An antibody approaching this site on an aminopeptidase from Gammaproteobacteria faced a mixed chemical problem. The surface combined helices bearing small and nonpolar residues with exposed carboxylates, arginines and free backbone groups. Covering the nonpolar parts meant also finding partners for polar groups that would lose their water. The structures described here were modelled, and every verdict on binding is a prediction from the modelled interface, not a measurement.

Target sequence: MGVSQPAKFGEDWSDERVRGYLDRQPPAGDNADFHVLYTAYKHMRADDFARFLGYFLEAGRDIEARNADGQRLRDVIASHPQSAAFVQLLDDTAA

Starting antibody Fv: VH: QVQLQQSGPELVKPGVSVKISCKASGYTFTDYAMYWVKQRPGQGLEWIGWIPPANGDTKYNEKFKGKATLTADTSSSTASMQLSSLTSEDSAVYFCARGEGAAMSYWGQGTSVTVSS VL: DIVLTQSPASLAVSLGQRATISCRASESVTFSDFTLMNWYQQKPGQPPKLLIYRASDLQSGIPARFSGSGSRTDFTLTINPVEADDVATYYCQQYRKHPYTFGSGTKLEIK

Antibody residues carry H: or L: for the heavy or light chain and are numbered sequentially along each chain; target residues have no prefix. Each mutant was made from the best design up to that point, called the parent.

In the starting model, L:Phe31, L:Phe34 and L:Leu36 of CDR-L1 lay against the target helix bearing Gly54, Leu57 and Glu58. L:Arg54 formed a salt bridge with Glu58, as H:Lys59 did with Asp62, while CDR-L3 hydrogen-bonded to the backbone at Gly60 and near the target's C terminus.

With L:H98Y in CDR-L3, the modelled interface improved. Histidine had rested against Asp62; tyrosine kept that contact and added a hydrogen bond to the backbone of Gly60. The longer aromatic side chain probably fitted this target loop better. This mutant became the parent.

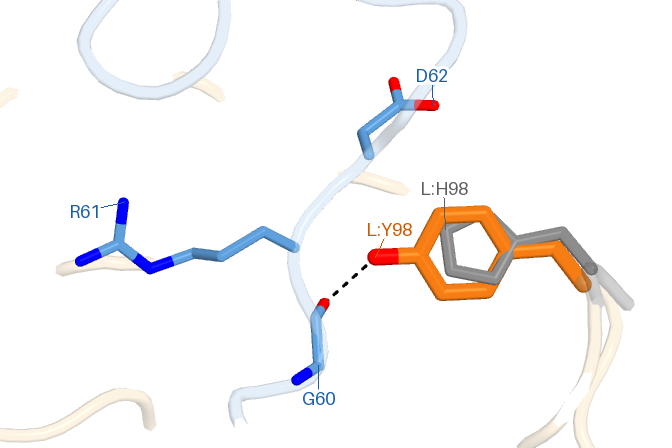
L:H98Y beside Gly60, Arg61 and Asp62, with the old side chain in gray, the new one in orange and target residues in blue. Here and below, any dashes link polar atoms that lie close in one sampled model; a bond that most other predictions lack is treated as absent in the text.

L:F34L in CDR-L1 made predicted binding far weaker. The phenyl ring had spread across Arg51, Gly54, Tyr55 and Glu58, whereas leucine reached only Gly54. Nearby, L:Phe31 lost Asp92 and L:Arg96 picked up Leu57. Glycine leaves a shallow hollow on a helix, which a broad, flat ring presumably covered better than a branched chain could.

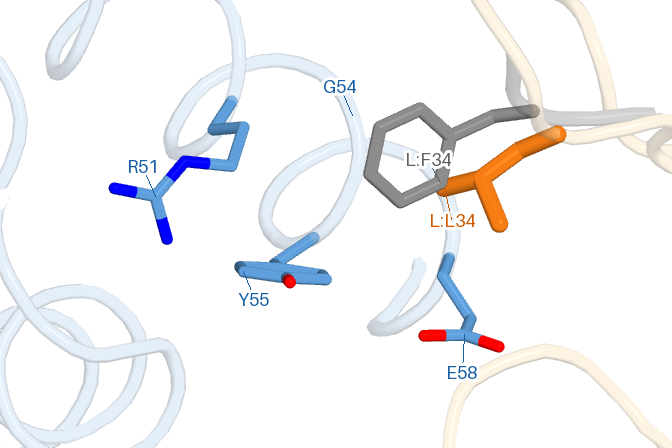
L:F34L with Arg51, Gly54, Tyr55 and Glu58.

The CDR-H3 mutant H:G101R was predicted to bind more weakly. Glycine had only grazed Glu58, Ala59 and Gly60. Arginine brought its positive charge close to Arg19, so repulsion was a likely cost.

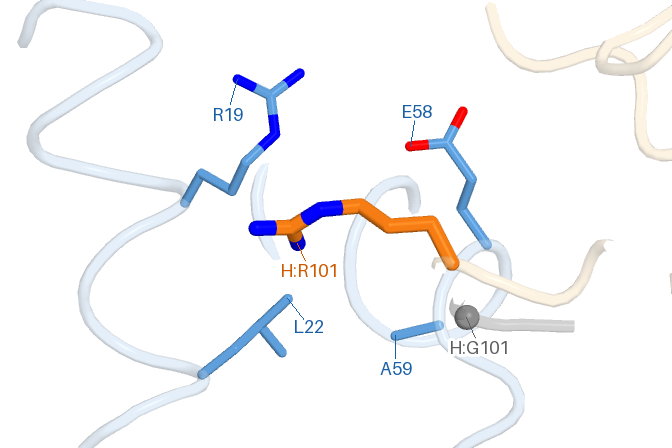
H:G101R with Arg19, Leu22, Glu58 and Ala59.

A mutant combining H:P52K, H:A54E, L:S32I and L:K97R came out ahead in the prediction. The old residues at the first three positions had made no lasting target contact. In CDR-H2, H:Lys52 now formed a salt bridge with Asp33, although it also approached the like charge of Arg61, and H:Glu54 brushed Gln25. L:Ile32 settled against the methyl group of Ala50. L:Arg97 kept lysine's hydrogen bond to the Ala95 backbone, added another to Ala94 and packed against Ala95, while L:Phe31 lost Asp92. The gain could not be assigned to any one change, and all four passed into the new parent.

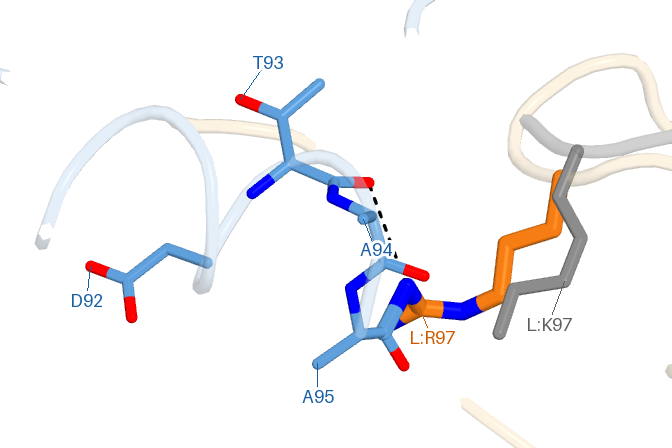
L:K97R with Asp92, Thr93, Ala94 and Ala95.

H:N55V, L:F31G, L:F34I and L:Y100R together left predicted binding far weaker. The mutant could not be placed reliably on the target, so its contacts were unknown. H:Asn55 and L:Tyr100 had made only glancing contacts, but L:Phe31 had covered Leu53, Gly54, Leu57 and Thr93. Removing that ring along with L:Phe34 was the most plausible cause.

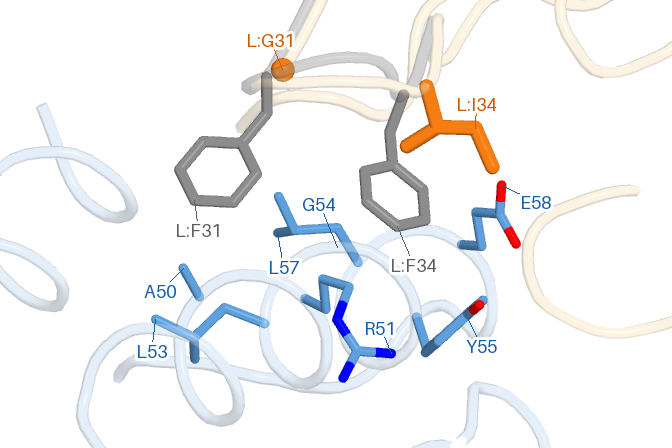
L:F34I and L:F31G, laid onto the parent's pose, with Ala50, Arg51, Leu53, Gly54, Tyr55, Leu57 and Glu58.

Pairing H:G101R with L:F31L put the mutant far behind in the prediction, again without a trustworthy pose. The arginine alone had done less harm in an earlier parent. That suggested leucine could not replace the ring over Leu53 and Leu57, although this change was not tested separately.

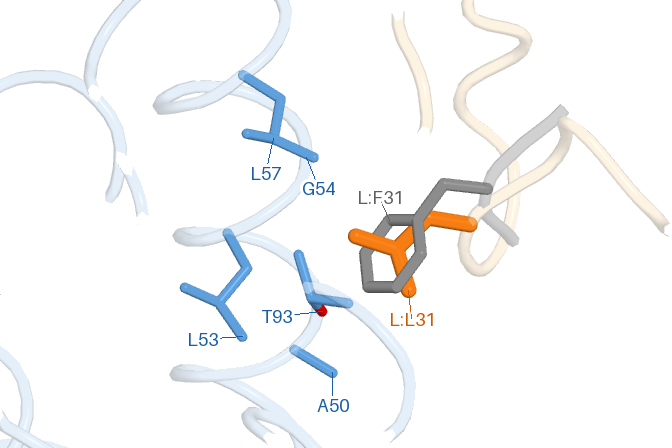
L:F31L with Ala50, Leu53, Gly54, Leu57 and Thr93.

L:E27I in CDR-L1 left predicted binding about the same. Both side chains merely skimmed Ala95, and L:Arg97 lost its hydrogen bond to Ala94. Charge seemed to matter little at this edge, and the parent was retained.

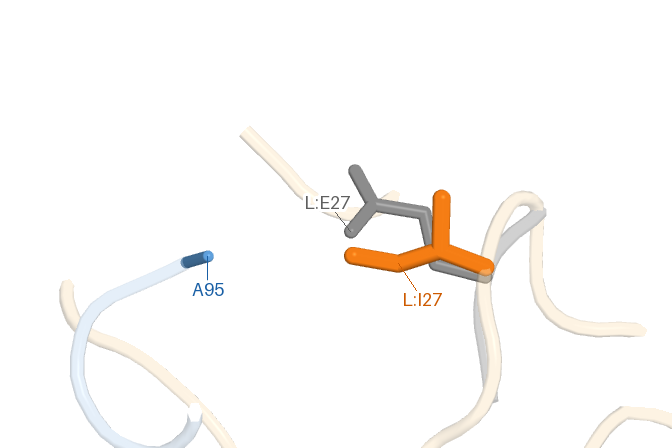
L:E27I with Ala95.

The mutant carrying H:D31K and L:Y98F was predicted to bind more tightly and became the parent. Phenylalanine gave up the hydrogen bond to Gly60 but packed against Arg61 as well as Asp62. Tyrosine's hydroxyl was therefore dispensable, and the ring's fit was probably what counted. Neither residue at H:31, in CDR-H1, held a steady contact, but the added positive charge could have helped at a distance from this acidic site.

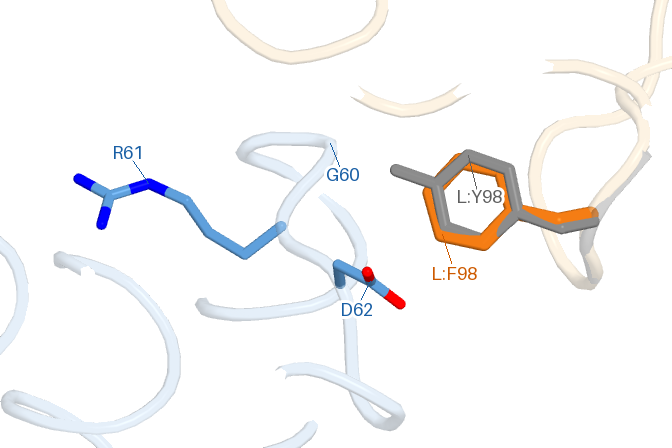
L:Y98F with Gly60, Arg61 and Asp62.

With H:K52R and L:R97K, the modelled interface was essentially as good as before. H:Arg52 preserved both the salt bridge to Asp33 and the proximity to Arg61. L:Lys97 kept only the hydrogen bond to Ala95. Either basic residue appeared serviceable at these positions, and the parent stayed.

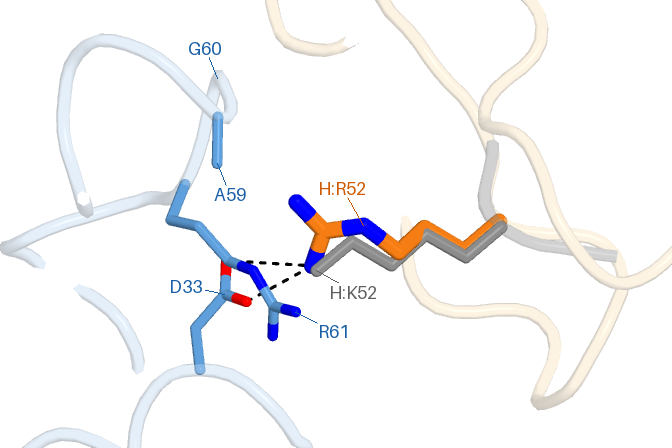
H:K52R with Asp33, Ala59, Gly60 and Arg61.

Under H:E54Y, H:N55R, H:G101D and H:A102F, the modelled interface deteriorated sharply. H:Tyr54 still only brushed Gln25, and H:Phe102 kept alanine's backbone hydrogen bond to Glu58. H:Arg55 exchanged a faint touch on Ala32 for packing on Pro26 and a hydrogen bond to the Asp30 backbone. H:Asp101 gained a salt bridge to Arg19 and a backbone hydrogen bond to Ala59. These contacts did not explain the loss; crowding or the cost of burying charge may have outweighed them.

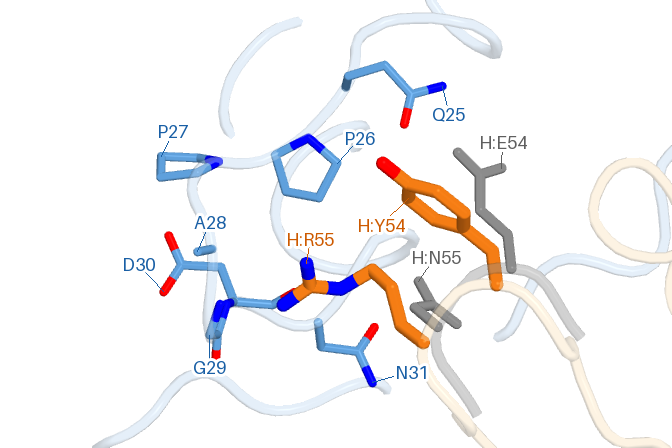
H:N55R and H:E54Y with the target stretch from Gln25 to Asn31.

Predicted binding was far weaker for the combination of L:E27R, L:L36I, L:R96K and L:F98L. L:Arg27 remained marginal, but L:Ile36 lost Glu58, L:Lys96 lost the hydrogen bonds to the Asp92 and Thr93 backbone, and L:Leu98 scarcely reached Asp62. Among other shifts, H:Trp50 and H:Asp57 lost their hydrogen bonds to Gly60 and Ala32, while L:Tyr100 gained one to Gly60. Arginine's guanidinium can span neighboring carbonyls more readily than lysine's amine, but blame could not be apportioned.

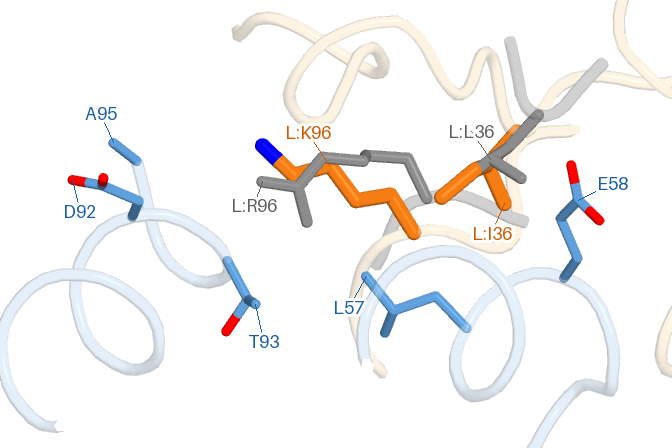
L:R96K and L:L36I with Leu57, Glu58, Asp92, Thr93 and Ala95.

L:R97F came out roughly level with the parent in the prediction and was not kept. The hydrogen bonds to Ala94 and Ala95 gave way to ring packing against the same residues. Nonpolar contact apparently compensated for the lost polar bonds.

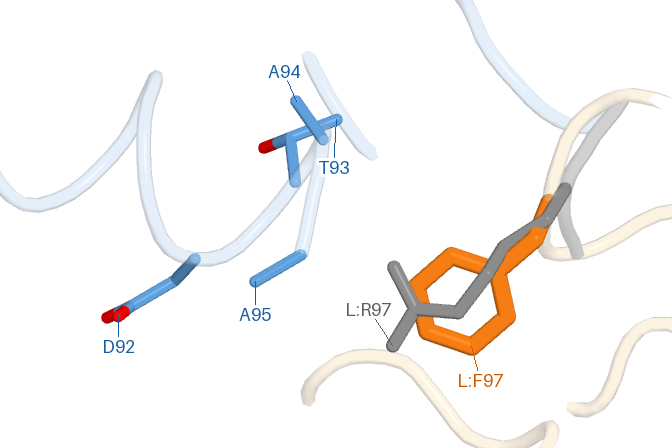
L:R97F with Asp92, Thr93, Ala94 and Ala95.

L:T30D with L:I32R made little difference to predicted binding. Position L:30 stayed clear of the target, and arginine lay against Ala50 as isoleucine had, presumably using its aliphatic stem. L:Leu36 lost contact with Glu58 without evident cost. The parent was unchanged.

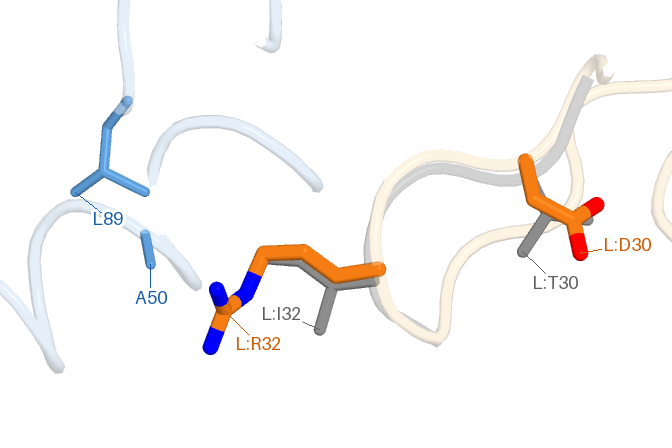
L:I32R and L:T30D with Ala50 and Leu89.

The pair L:L36D and L:R54T was predicted to bind far more weakly, and no reliable pose emerged. In the parent, L:Leu36 had covered Leu57 and Glu58, while L:Arg54 of CDR-L2 paired with the Glu58 carboxylate. Removing that countercharge and placing another acid nearby would be expected to disfavor burial of Glu58.

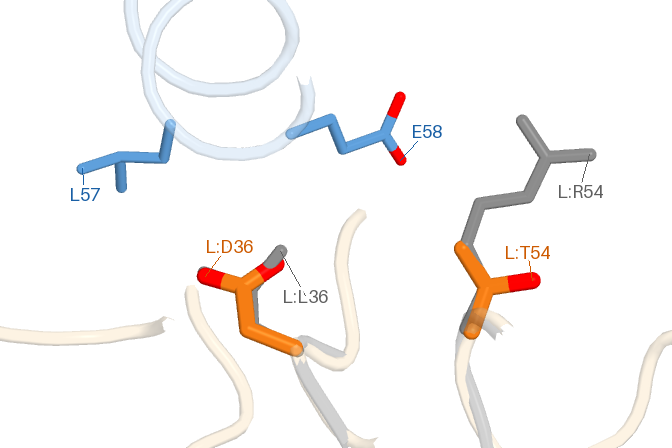
L:L36D and L:R54T, laid onto the parent's pose, with Leu57 and Glu58.

After H:E54P and L:Y95G, predicted binding held about steady. Proline lost the faint contact with Gln25. Glycine gave up tyrosine's packing on Glu58 and only grazed Leu57, which L:Arg96 now packed against. That adjustment may have helped offset the missing ring. Neither change was carried forward.

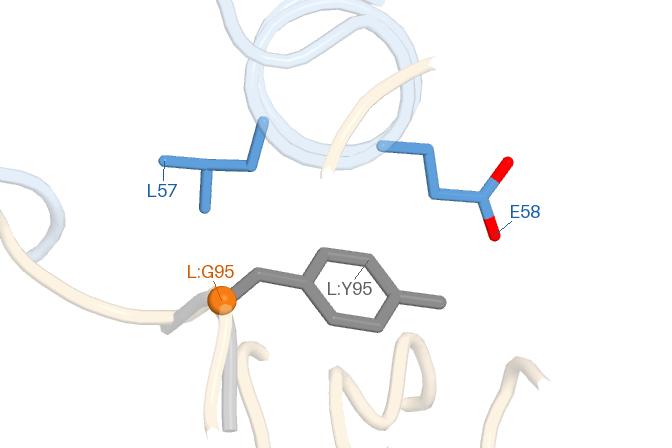
L:Y95G with Leu57 and Glu58.

The modelled interface deteriorated with H:Y35F and L:F98L. H:Phe35 lost tyrosine's light touch on Gly60, and L:Leu98 left Arg61 and Asp62 for Glu64. H:Trp50 lost its hydrogen bond to Gly60. New bonds from L:Tyr100 to Gly60 and L:Arg97 to Asp92, and a salt bridge from H:Lys59 to Glu64, evidently did not compensate. The result was consistent with a preference for a ring at L:98.

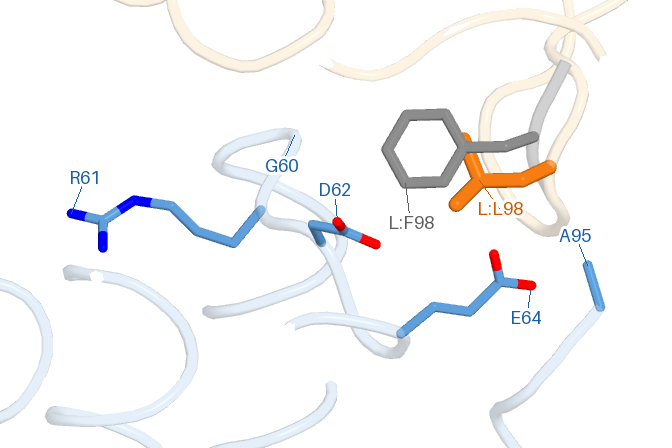
L:F98L with Gly60, Arg61, Asp62, Glu64 and Ala95.

L:F34P together with L:Y100M fell far behind in the prediction. Proline retained Gly54 and Glu58 but lost Arg51 and Tyr55, and may also have distorted CDR-L1. Methionine, like the tyrosine before it, barely met the target. Given the earlier leucine result, loss of L:Phe34 was the likelier cause.

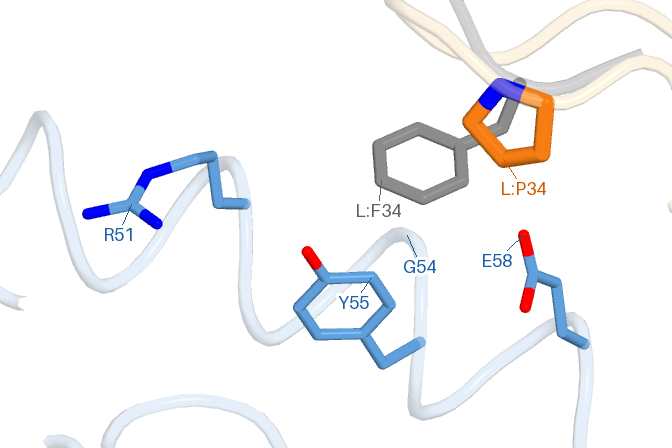
L:F34P with Arg51, Gly54, Tyr55 and Glu58.

The best design overall differed from the start by H:D31K, H:P52K, H:A54E, L:S32I, L:K97R and L:H98F, the last reached by way of tyrosine. It was predicted to bind far more tightly than the starting antibody, with a confidently modelled interface.

Final antibody Fv: VH: QVQLQQSGPELVKPGVSVKISCKASGYTFTKYAMYWVKQRPGQGLEWIGWIKPENGDTKYNEKFKGKATLTADTSSSTASMQLSSLTSEDSAVYFCARGEGAAMSYWGQGTSVTVSS VL: DIVLTQSPASLAVSLGQRATISCRASESVTFIDFTLMNWYQQKPGQPPKLLIYRASDLQSGIPARFSGSGSRTDFTLTINPVEADDVATYYCQQYRRFPYTFGSGTKLEIK

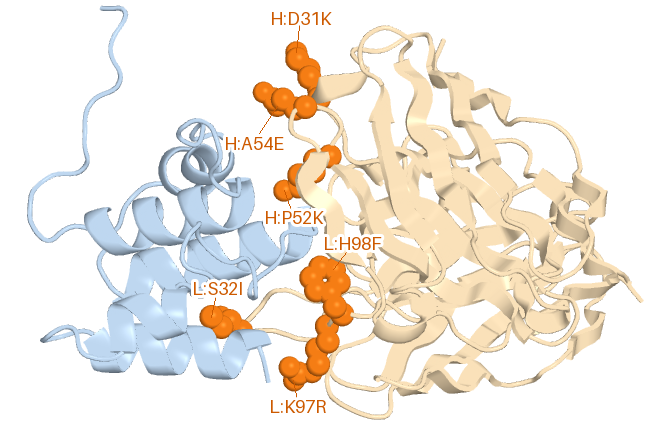
The whole final complex, with the target in pale blue, the antibody in pale orange and side chains that differ from the start as orange spheres.

For this target, the predictions favored aromatic cover of the helix around Gly54, most clearly by phenylalanine at L:34 and probably at L:31, with another ring at L:98 against Arg61 and Asp62. On the evidence of combined changes, they also favored leucine at L:36 over Leu57, arginine at L:54 opposite Glu58, arginine at L:96 for the Asp92 and Thr93 backbone, and lysine or arginine at H:52 facing Asp33. H:Trp50, H:Asp57 and H:Lys59 supplied further polar contacts but were never varied. Positions L:27, L:30, L:32, L:95, L:97 and H:54 tolerated quite different side chains. The predictions argued against replacing the rings at L:31, L:34 or L:98 with smaller aliphatic residues, leaving Glu58 with an acidic neighbor and no countercharge, or replacing H:Gly101 with an arginine that would face Arg19.